The target is a DUF4102 domain-containing protein from Mesorhizobium sp.: MAHGESAVKITKRTVDAVKANGTDFYVFDSELIGFGIRVRSTGAMSYIVRYRAGSGRSAPVKRVTIAKVGKVTPDQARDVADITRVAEIRGGRLS

Our starting design is an 88-residue minibinder: DEEEEKEVFRNASLMLIAFLKAVKKGAKDPLKAARKYLEKMPKSKKAKKMAIEYFGEYAELNRGVPVIRDAAEALIKLVEERYKKLEQ

Predicted starting complex, target first:
């Protein structure tokens, strides 16, 4: 396991290693910025993607929930997250 | 059973991905992109219900995101249409 790093690629092994600890927390993916797992204090886990909706530091942060862990593979969830985020912000100007 | 459930969720996620990619590209008929994966789904009434629940849950979890609601609604209708023909 990597030490001192803030993110690793989310795989089935990564998901299986996640342990609930009585708090709400996130595990973020190293491959797709903003993609991750939301772990509830109850142990419920969902794939999410988080991004700023708009330009600038004041733009609101949005969190889109992709699927509950276990319903799809991590790779499928990442693909859905990527395209869901892009489709949601497609009207904004990137450059 | 578990294998049927996995097959449904795999193809439903592929339908969603294909639909949203088509929307991103400005395609005239994003549902066309999803149909090939729908045809791979098991034909049972249980599979129909699981597919509808998958898209419904996706929309419910993301109620504040119009493109997600629209995608889920369109894909649910496509599932219902296919299984109506199969139920005859």
């Amino acid at each position: 396991m990597a030490h001192g790093e803030s993110a690793v690629k989310i795989t089935k092994r990564t998901v299986d290693a996640v342990k609930a600890n009585g708090t709400d927390f996130y595990v973020f993916d190293s491959e797709l910025i903003g993609f991750g797992i939301r772990v509830r204090s109850t142990g419920a886990m969902s794939y999410i993607v988080r991004y700023r909706a708009g330009s600038g530091r004041s733009a609101p942060v949005k969190r889109v929930t992709i699927a509950k862990v276990g319903k799809v593979t991590p790779d499928q969830a990442r693909d859905v997250a990527d395209i869901t985020r892009v489709a949601e912000i497609r009207g904004g100007r990137l450059s | 059973d578990e294998e049927e459930e996995k097959e449904v969720f795999r193809n439903a996620s592929l339908m969603l991905i294909a639909f949203l990619k088509a929307v991103k590209k400005g395609a005239k008929d994003p549902l066309k992109a999803a149909r090939k994966y729908l045809e791979k789904m098991p034909k049972s009434k249980k599979a129909k219900k699981m597919a509808i629940e998958y898209f419904g849950e996706y929309a419910e979890l993301n109620r504040g995101v119009p493109v997600i609601r629209d995608a889920a609604e369109a894909l649910i209708k496509l599932v219902e249409e296919r299984y109506k023909k199969l139920e005859q």

The site combines a target strand, including V64, T65 and I66, with a helix bearing V80, I83, T84, A87 and E88. The binder's first helix lies against that helix, its third meets the strand, and its fourth touches both. Nearby, target K68 and K71 offer positive charges.

All structures and outcomes here are a structural model's predictions, plausible but unmeasured. We compare each mutant with the parent, the best design so far. Residues belong to the binder unless marked as the target's.

It would seem that Y54->F + E57->K leaves predicted affinity lower. In the parent, Y54 only grazes target V72, while E57 forms salt bridges with target K68 and K71. The mutant cannot be placed reliably. Repulsion between lysines is a reasonable suspect, though the two substitutions are not separated.

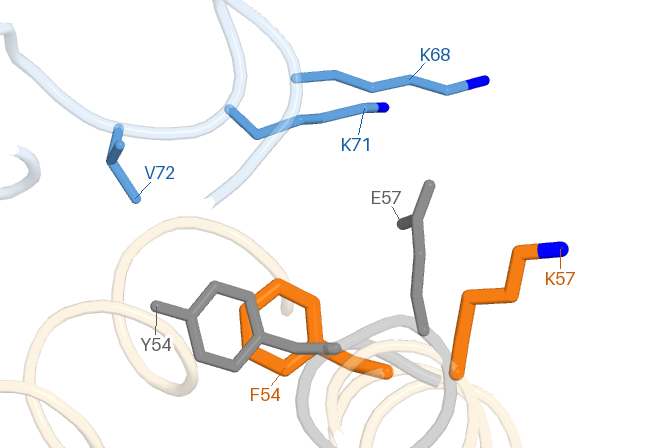
E57->K and Y54->F near target K68, K71 and V72, with old side chains gray, new ones orange and target residues blue. In every panel, a dashed line is a polar contact in that particular model; the text counts only contacts that most of the models share.

The expected outcome of V23->K + N62->F is a loss of binding. V23 scarcely reaches target R90, but N62 rests on target V64 and T65 and hydrogen-bonds to the latter's backbone. Phenylalanine cannot supply that bond, which may matter, although there is no trustworthy mutant complex to inspect.

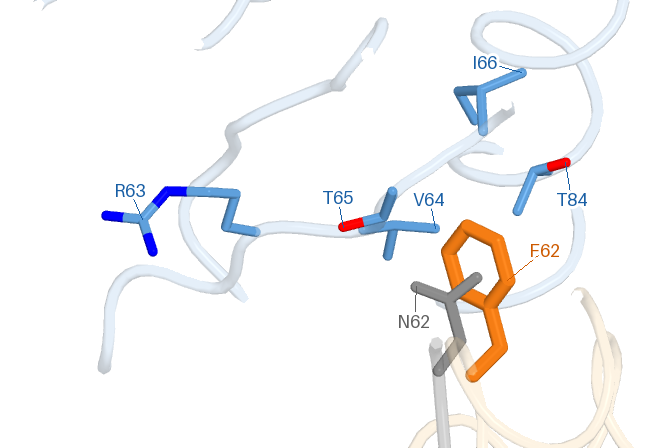
N62->F laid onto the parent's pose, beside target V64, T65, I66 and T84.

The binder with L16->M + L20->A + V67->A + I68->A should bind less avidly than the parent. L16 and L20 cover target V80 and I83, V67 meets target A87 and E88, and I68 meets target V64 and T84. No dependable pose emerges. Trimming several hydrophobic side chains at once probably removes too much packing.

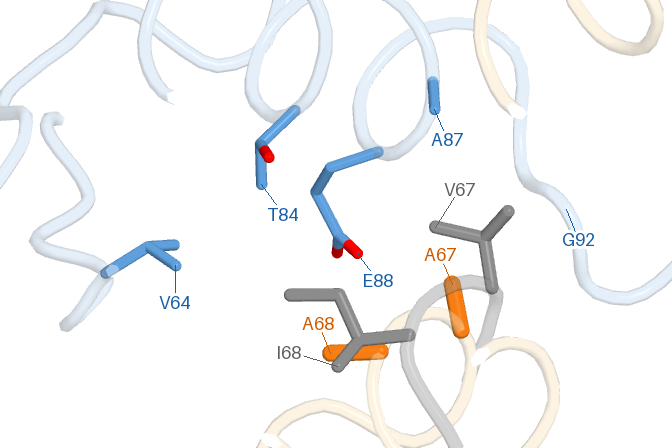
V67->A and I68->A with target V64, T84, A87 and E88.

V65->S + A72->G improves predicted binding, and this mutant becomes the parent. In the loop before the fourth helix, valine merely leans on target E88, whereas serine hydrogen-bonds to it. I68 also reaches that glutamate, while K24 leaves target I83. Position 72 has no lasting contact either way, so the new bond is the more visible, though unproven, explanation.

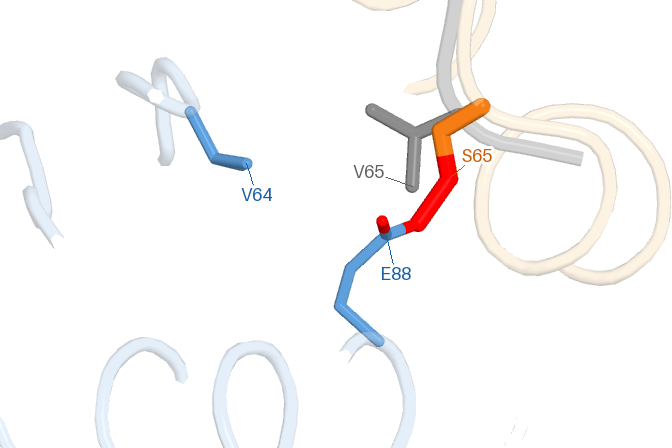
V65->S with target V64 and E88.

If S13->T + E57->S is introduced, binding is predicted to suffer. S13, in the first helix, sits against target Q76, while threonine only brushes target V72, Q76 and V80. Serine at 57 gives up the salt bridges to target K68 and K71, plausibly the larger cost.

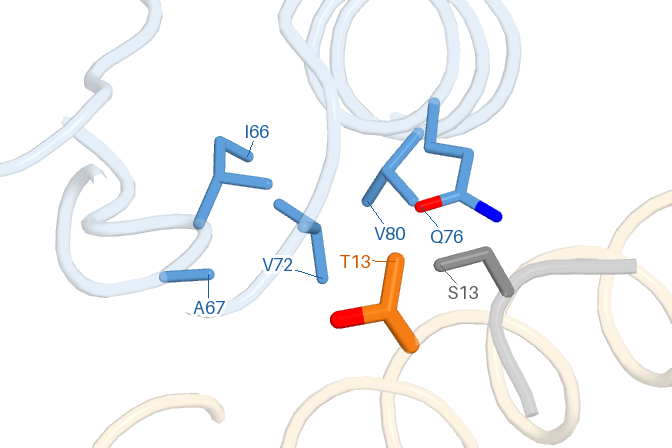
S13->T with target V72, Q76 and V80.

Predicted binding after S13->I alone: reduced. Isoleucine contacts target V72 instead of Q76, while Y54 loses target V72 and I68 loses target E88. In this parent, the larger side chain apparently disturbs more packing than it adds.

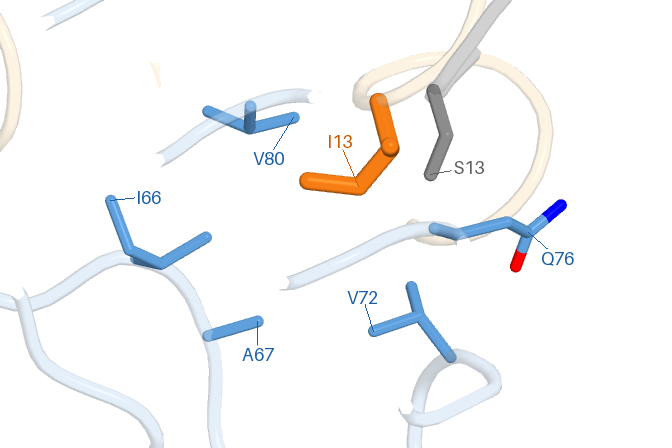
S13->I with target V72, Q76 and V80.

F9->Y would seem to leave computed affinity higher, and we carry it forward. Both rings lie against target K71 from the first helix. A hydroxyl may suit the surroundings of a lysine, but the contacts themselves do not explain the gain.

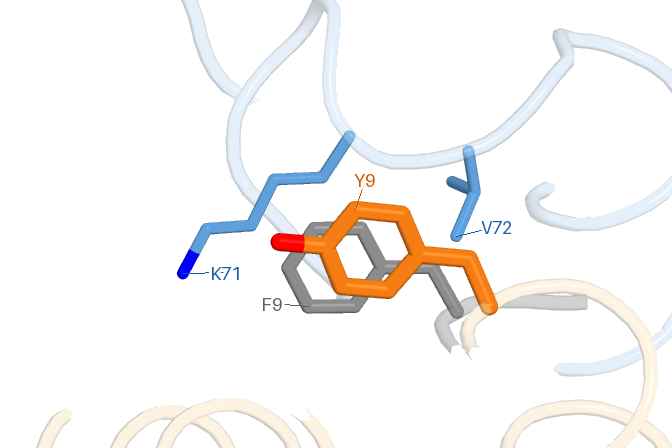
F9->Y with target K71 and V72.

The modelled outcome of Y9->H + L16->N + K21->Y + S65->G is a large loss of binding, with no reliable placement of the binder. In the parent these positions meet target K71, V80, I83 and E88, respectively. Asparagine is a poor partner for valine, and glycine lacks serine's hydrogen-bonding hydroxyl, but any of the four could contribute.

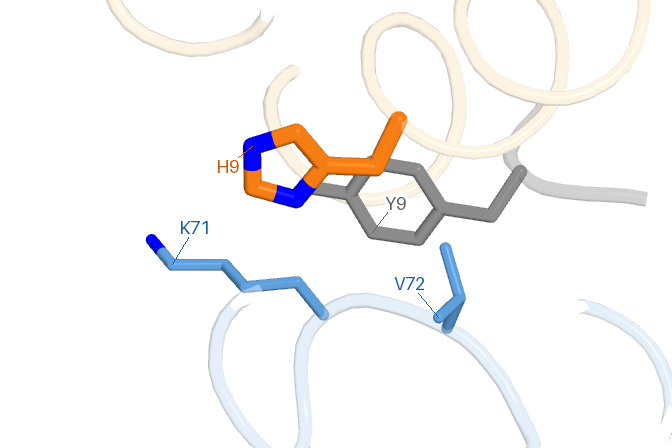
Y9->H with target K71 and V72.

With S13->I + F19->V + K24->R + Y58->F, the binder is expected to bind more avidly, and all four enter the parent. I13 now covers target V72, Q76 and V80. V19 grazes target L94, and R24 keeps target V86 while exchanging target R90 for I83. F58 retains target I66 but loses the hydrogen bond to target T84.

Elsewhere, E5 replaces E57 as the salt-bridge partner of target K71, Y9 gains target V72, and V23 gains target L94. Notice that S13->I is unfavorable alone: either its new surroundings suit it better, or the other substitutions outweigh its cost.

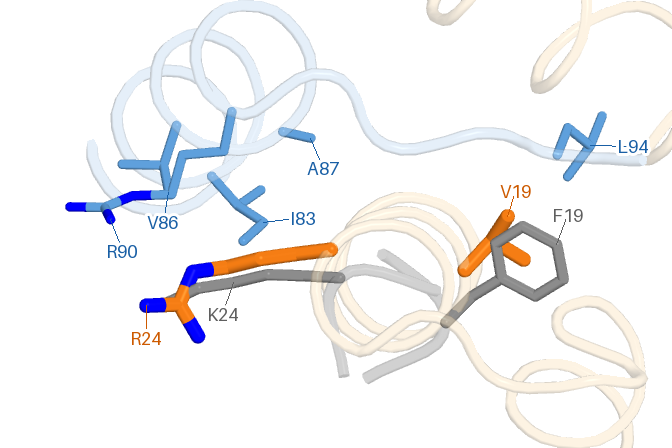
K24->R and F19->V with target I83, V86, R90 and L94.

E5->Q + K21->S + P66->N + A71->M greatly weakens predicted binding. Glutamine loses the salt bridge to target K71, and serine hardly reaches target I83, on which K21 rests. Position 66 makes no steady contact, while M71 presses on target L94. The whole binder shifts, perhaps through lost anchors, added bulk or both.

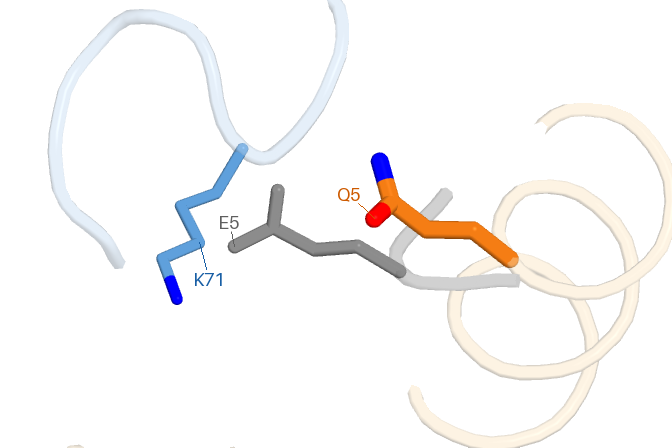
E5->Q with target K71.

If we introduce N11->L + G56->S, the computed verdict is improvement, so we keep both. Neither position, in the first and third helices, holds the target before or after. I17 gains contact with target I83, which suggests an indirect adjustment, but the cause remains unclear.

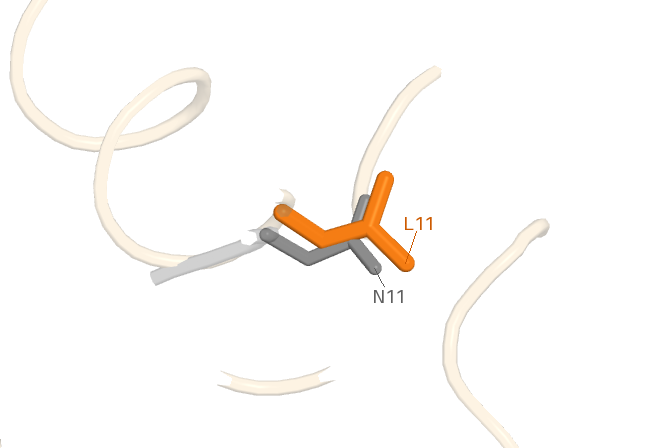
N11->L, with no target residue close enough to be drawn.

Expected binding after Y54->F + R63->K: reduced. In this parent Y54 hydrogen-bonds to the backbone of target I66 and lies on target A67. Phenylalanine keeps only the packing, and loop position 63 has no stable contact either way. Target K71 also switches from E5 to E57, and Y9 loses target V72. Both mutants containing Y54->F fare worse, implicating the hydroxyl without isolating it.

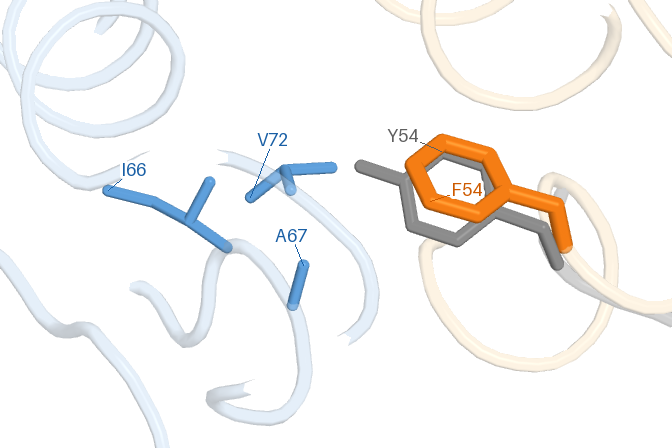
Y54->F with target I66, A67 and V72.

It appears that A27->K + I68->A raises predicted affinity, giving us a new parent. Loop position 27 stays clear of the target. A68 keeps target V64, gives up target T84, and makes a backbone hydrogen bond to target E88. Meanwhile L20 gains target T84, F58 gains target V64, and S65 bonds to target Y51. A smaller residue may let the fourth helix settle closer. The earlier mutant containing I68->A also shortens L20 and V67, which could explain its different fate.

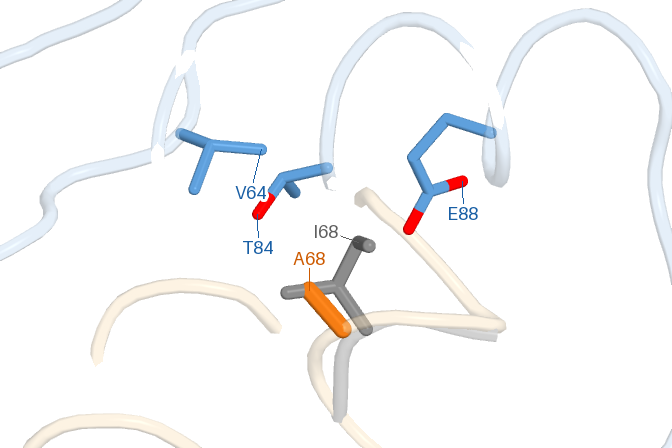
I68->A with target V64, T84 and E88.

The outcome of E57->Y + L61->F is no real change in modelled binding, so the parent stays. By now E57 only skims target K68. Tyrosine spreads over target T65, A67 and K68, while F61 meets target T65 as leucine does. More contact along this strand does not automatically help.

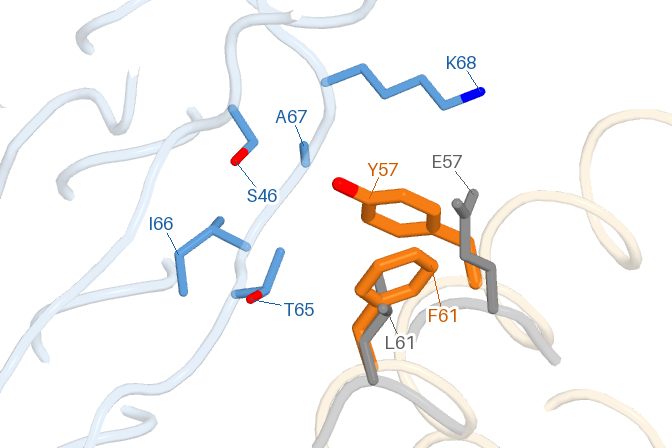
E57->Y and L61->F with target T65, A67 and K68.

The binder with A68->Y + A71->L is predicted to bind far less avidly than the parent. Y68 bonds to target Y51 and contacts target V64, T84 and I89, and L71 settles on target L94. However, the backbone bond from position 68 to target E88 disappears, as does the distant E5 salt bridge. Bulk on the fourth helix may wedge the partners out of their preferred fit.

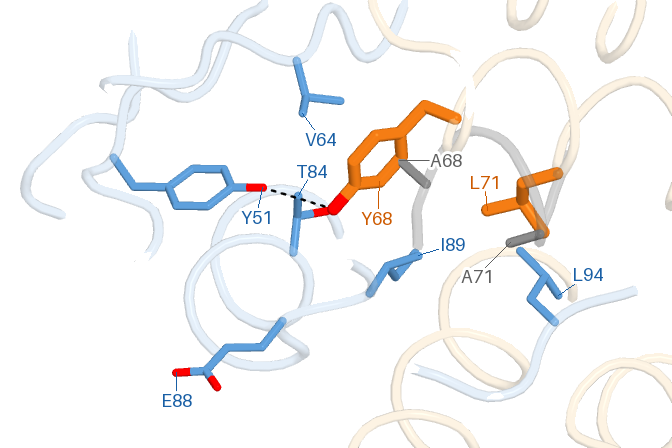
A68->Y and A71->L with target Y51, V64, E88 and L94.

L20->F + V67->T weakens computed binding. F20 keeps target I83 and T84 and adds target A87. T67 retains target E88 and bonds to the backbone of target G92, but loses valine's packing against target A87 and G91. A polar group may be costly to bury here, or the ring at 20 may be too large.

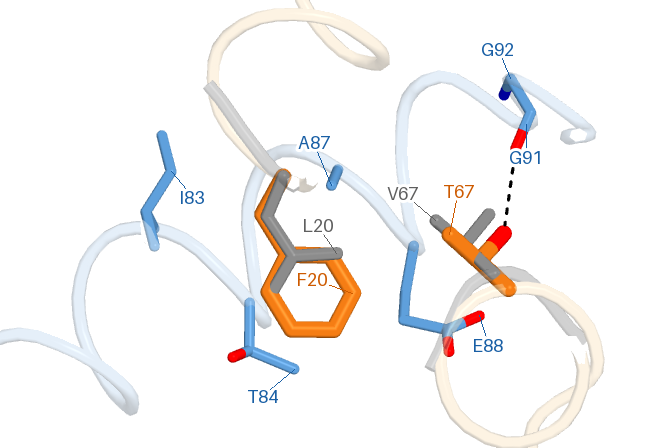
V67->T and L20->F with target I83, A87, E88 and G92.

If S65->N is introduced, the predicted verdict is severe impairment. Serine bonds to target Y51 and rests against target E88, while asparagine bonds to both. Yet V67 loses its backbone bond to target E88, F58 loses target I66, and Y9 loses target V72. This single substitution suggests that the loop has little room for a longer side chain, even a chemically compatible one.

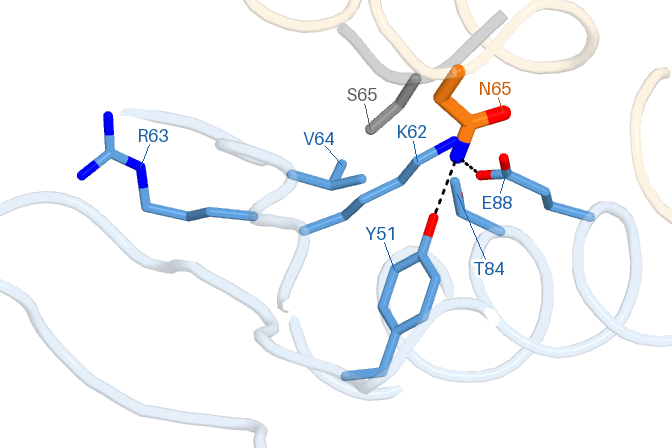
S65->N with target Y51, V64 and E88.

The best design overall is the parent established by A27->K + I68->A, predicted to bind far better than the start: DEEEEKEVYRLAILMLIAVLKAVRKGKKDPLKAARKYLEKMPKSKKAKKMAIEYFSEFAELNRGSPVARDAGEALIKLVEERYKKLEQ

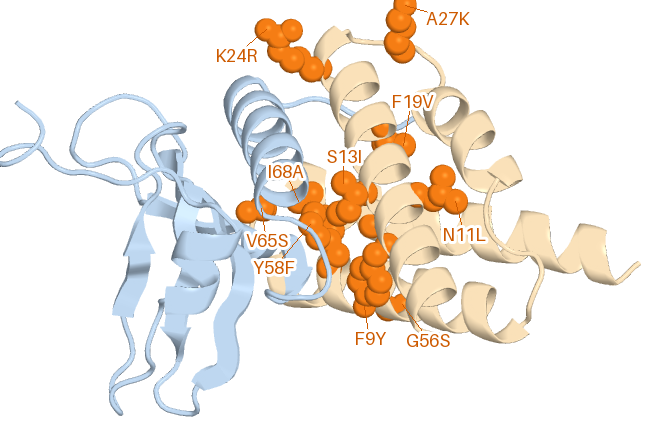
The final complex, with the target pale blue, the binder pale orange and side chains that differ from the start as orange spheres.

What, then, do the predictions favor? Along the first helix, they favor acidic E5 and aromatic Y9 beside target K71, followed by aliphatic I13, I17 and L20 across target V72, V80, I83 and T84. Long side chains at 21 and 24 extend the cover of target I83, and V23 meets target L94. Against the target strand, they favor hydrophobic F58 and L61, with Y54 and N62 hydrogen-bonding to its backbone. Around target E88, they favor compact residues: S65, which bonds to target Y51, and V67 and A68, which make backbone bonds to the glutamate.

The clearest single preferences are tyrosine over phenylalanine at 9 and serine over asparagine at 65; most others are inferred from combinations. The predictions argue against removing the acidic partner of target K71, giving up bonds to the strand's backbone, stripping several hydrophobic contacts at once, or adding bulk at 65, 68 and 71.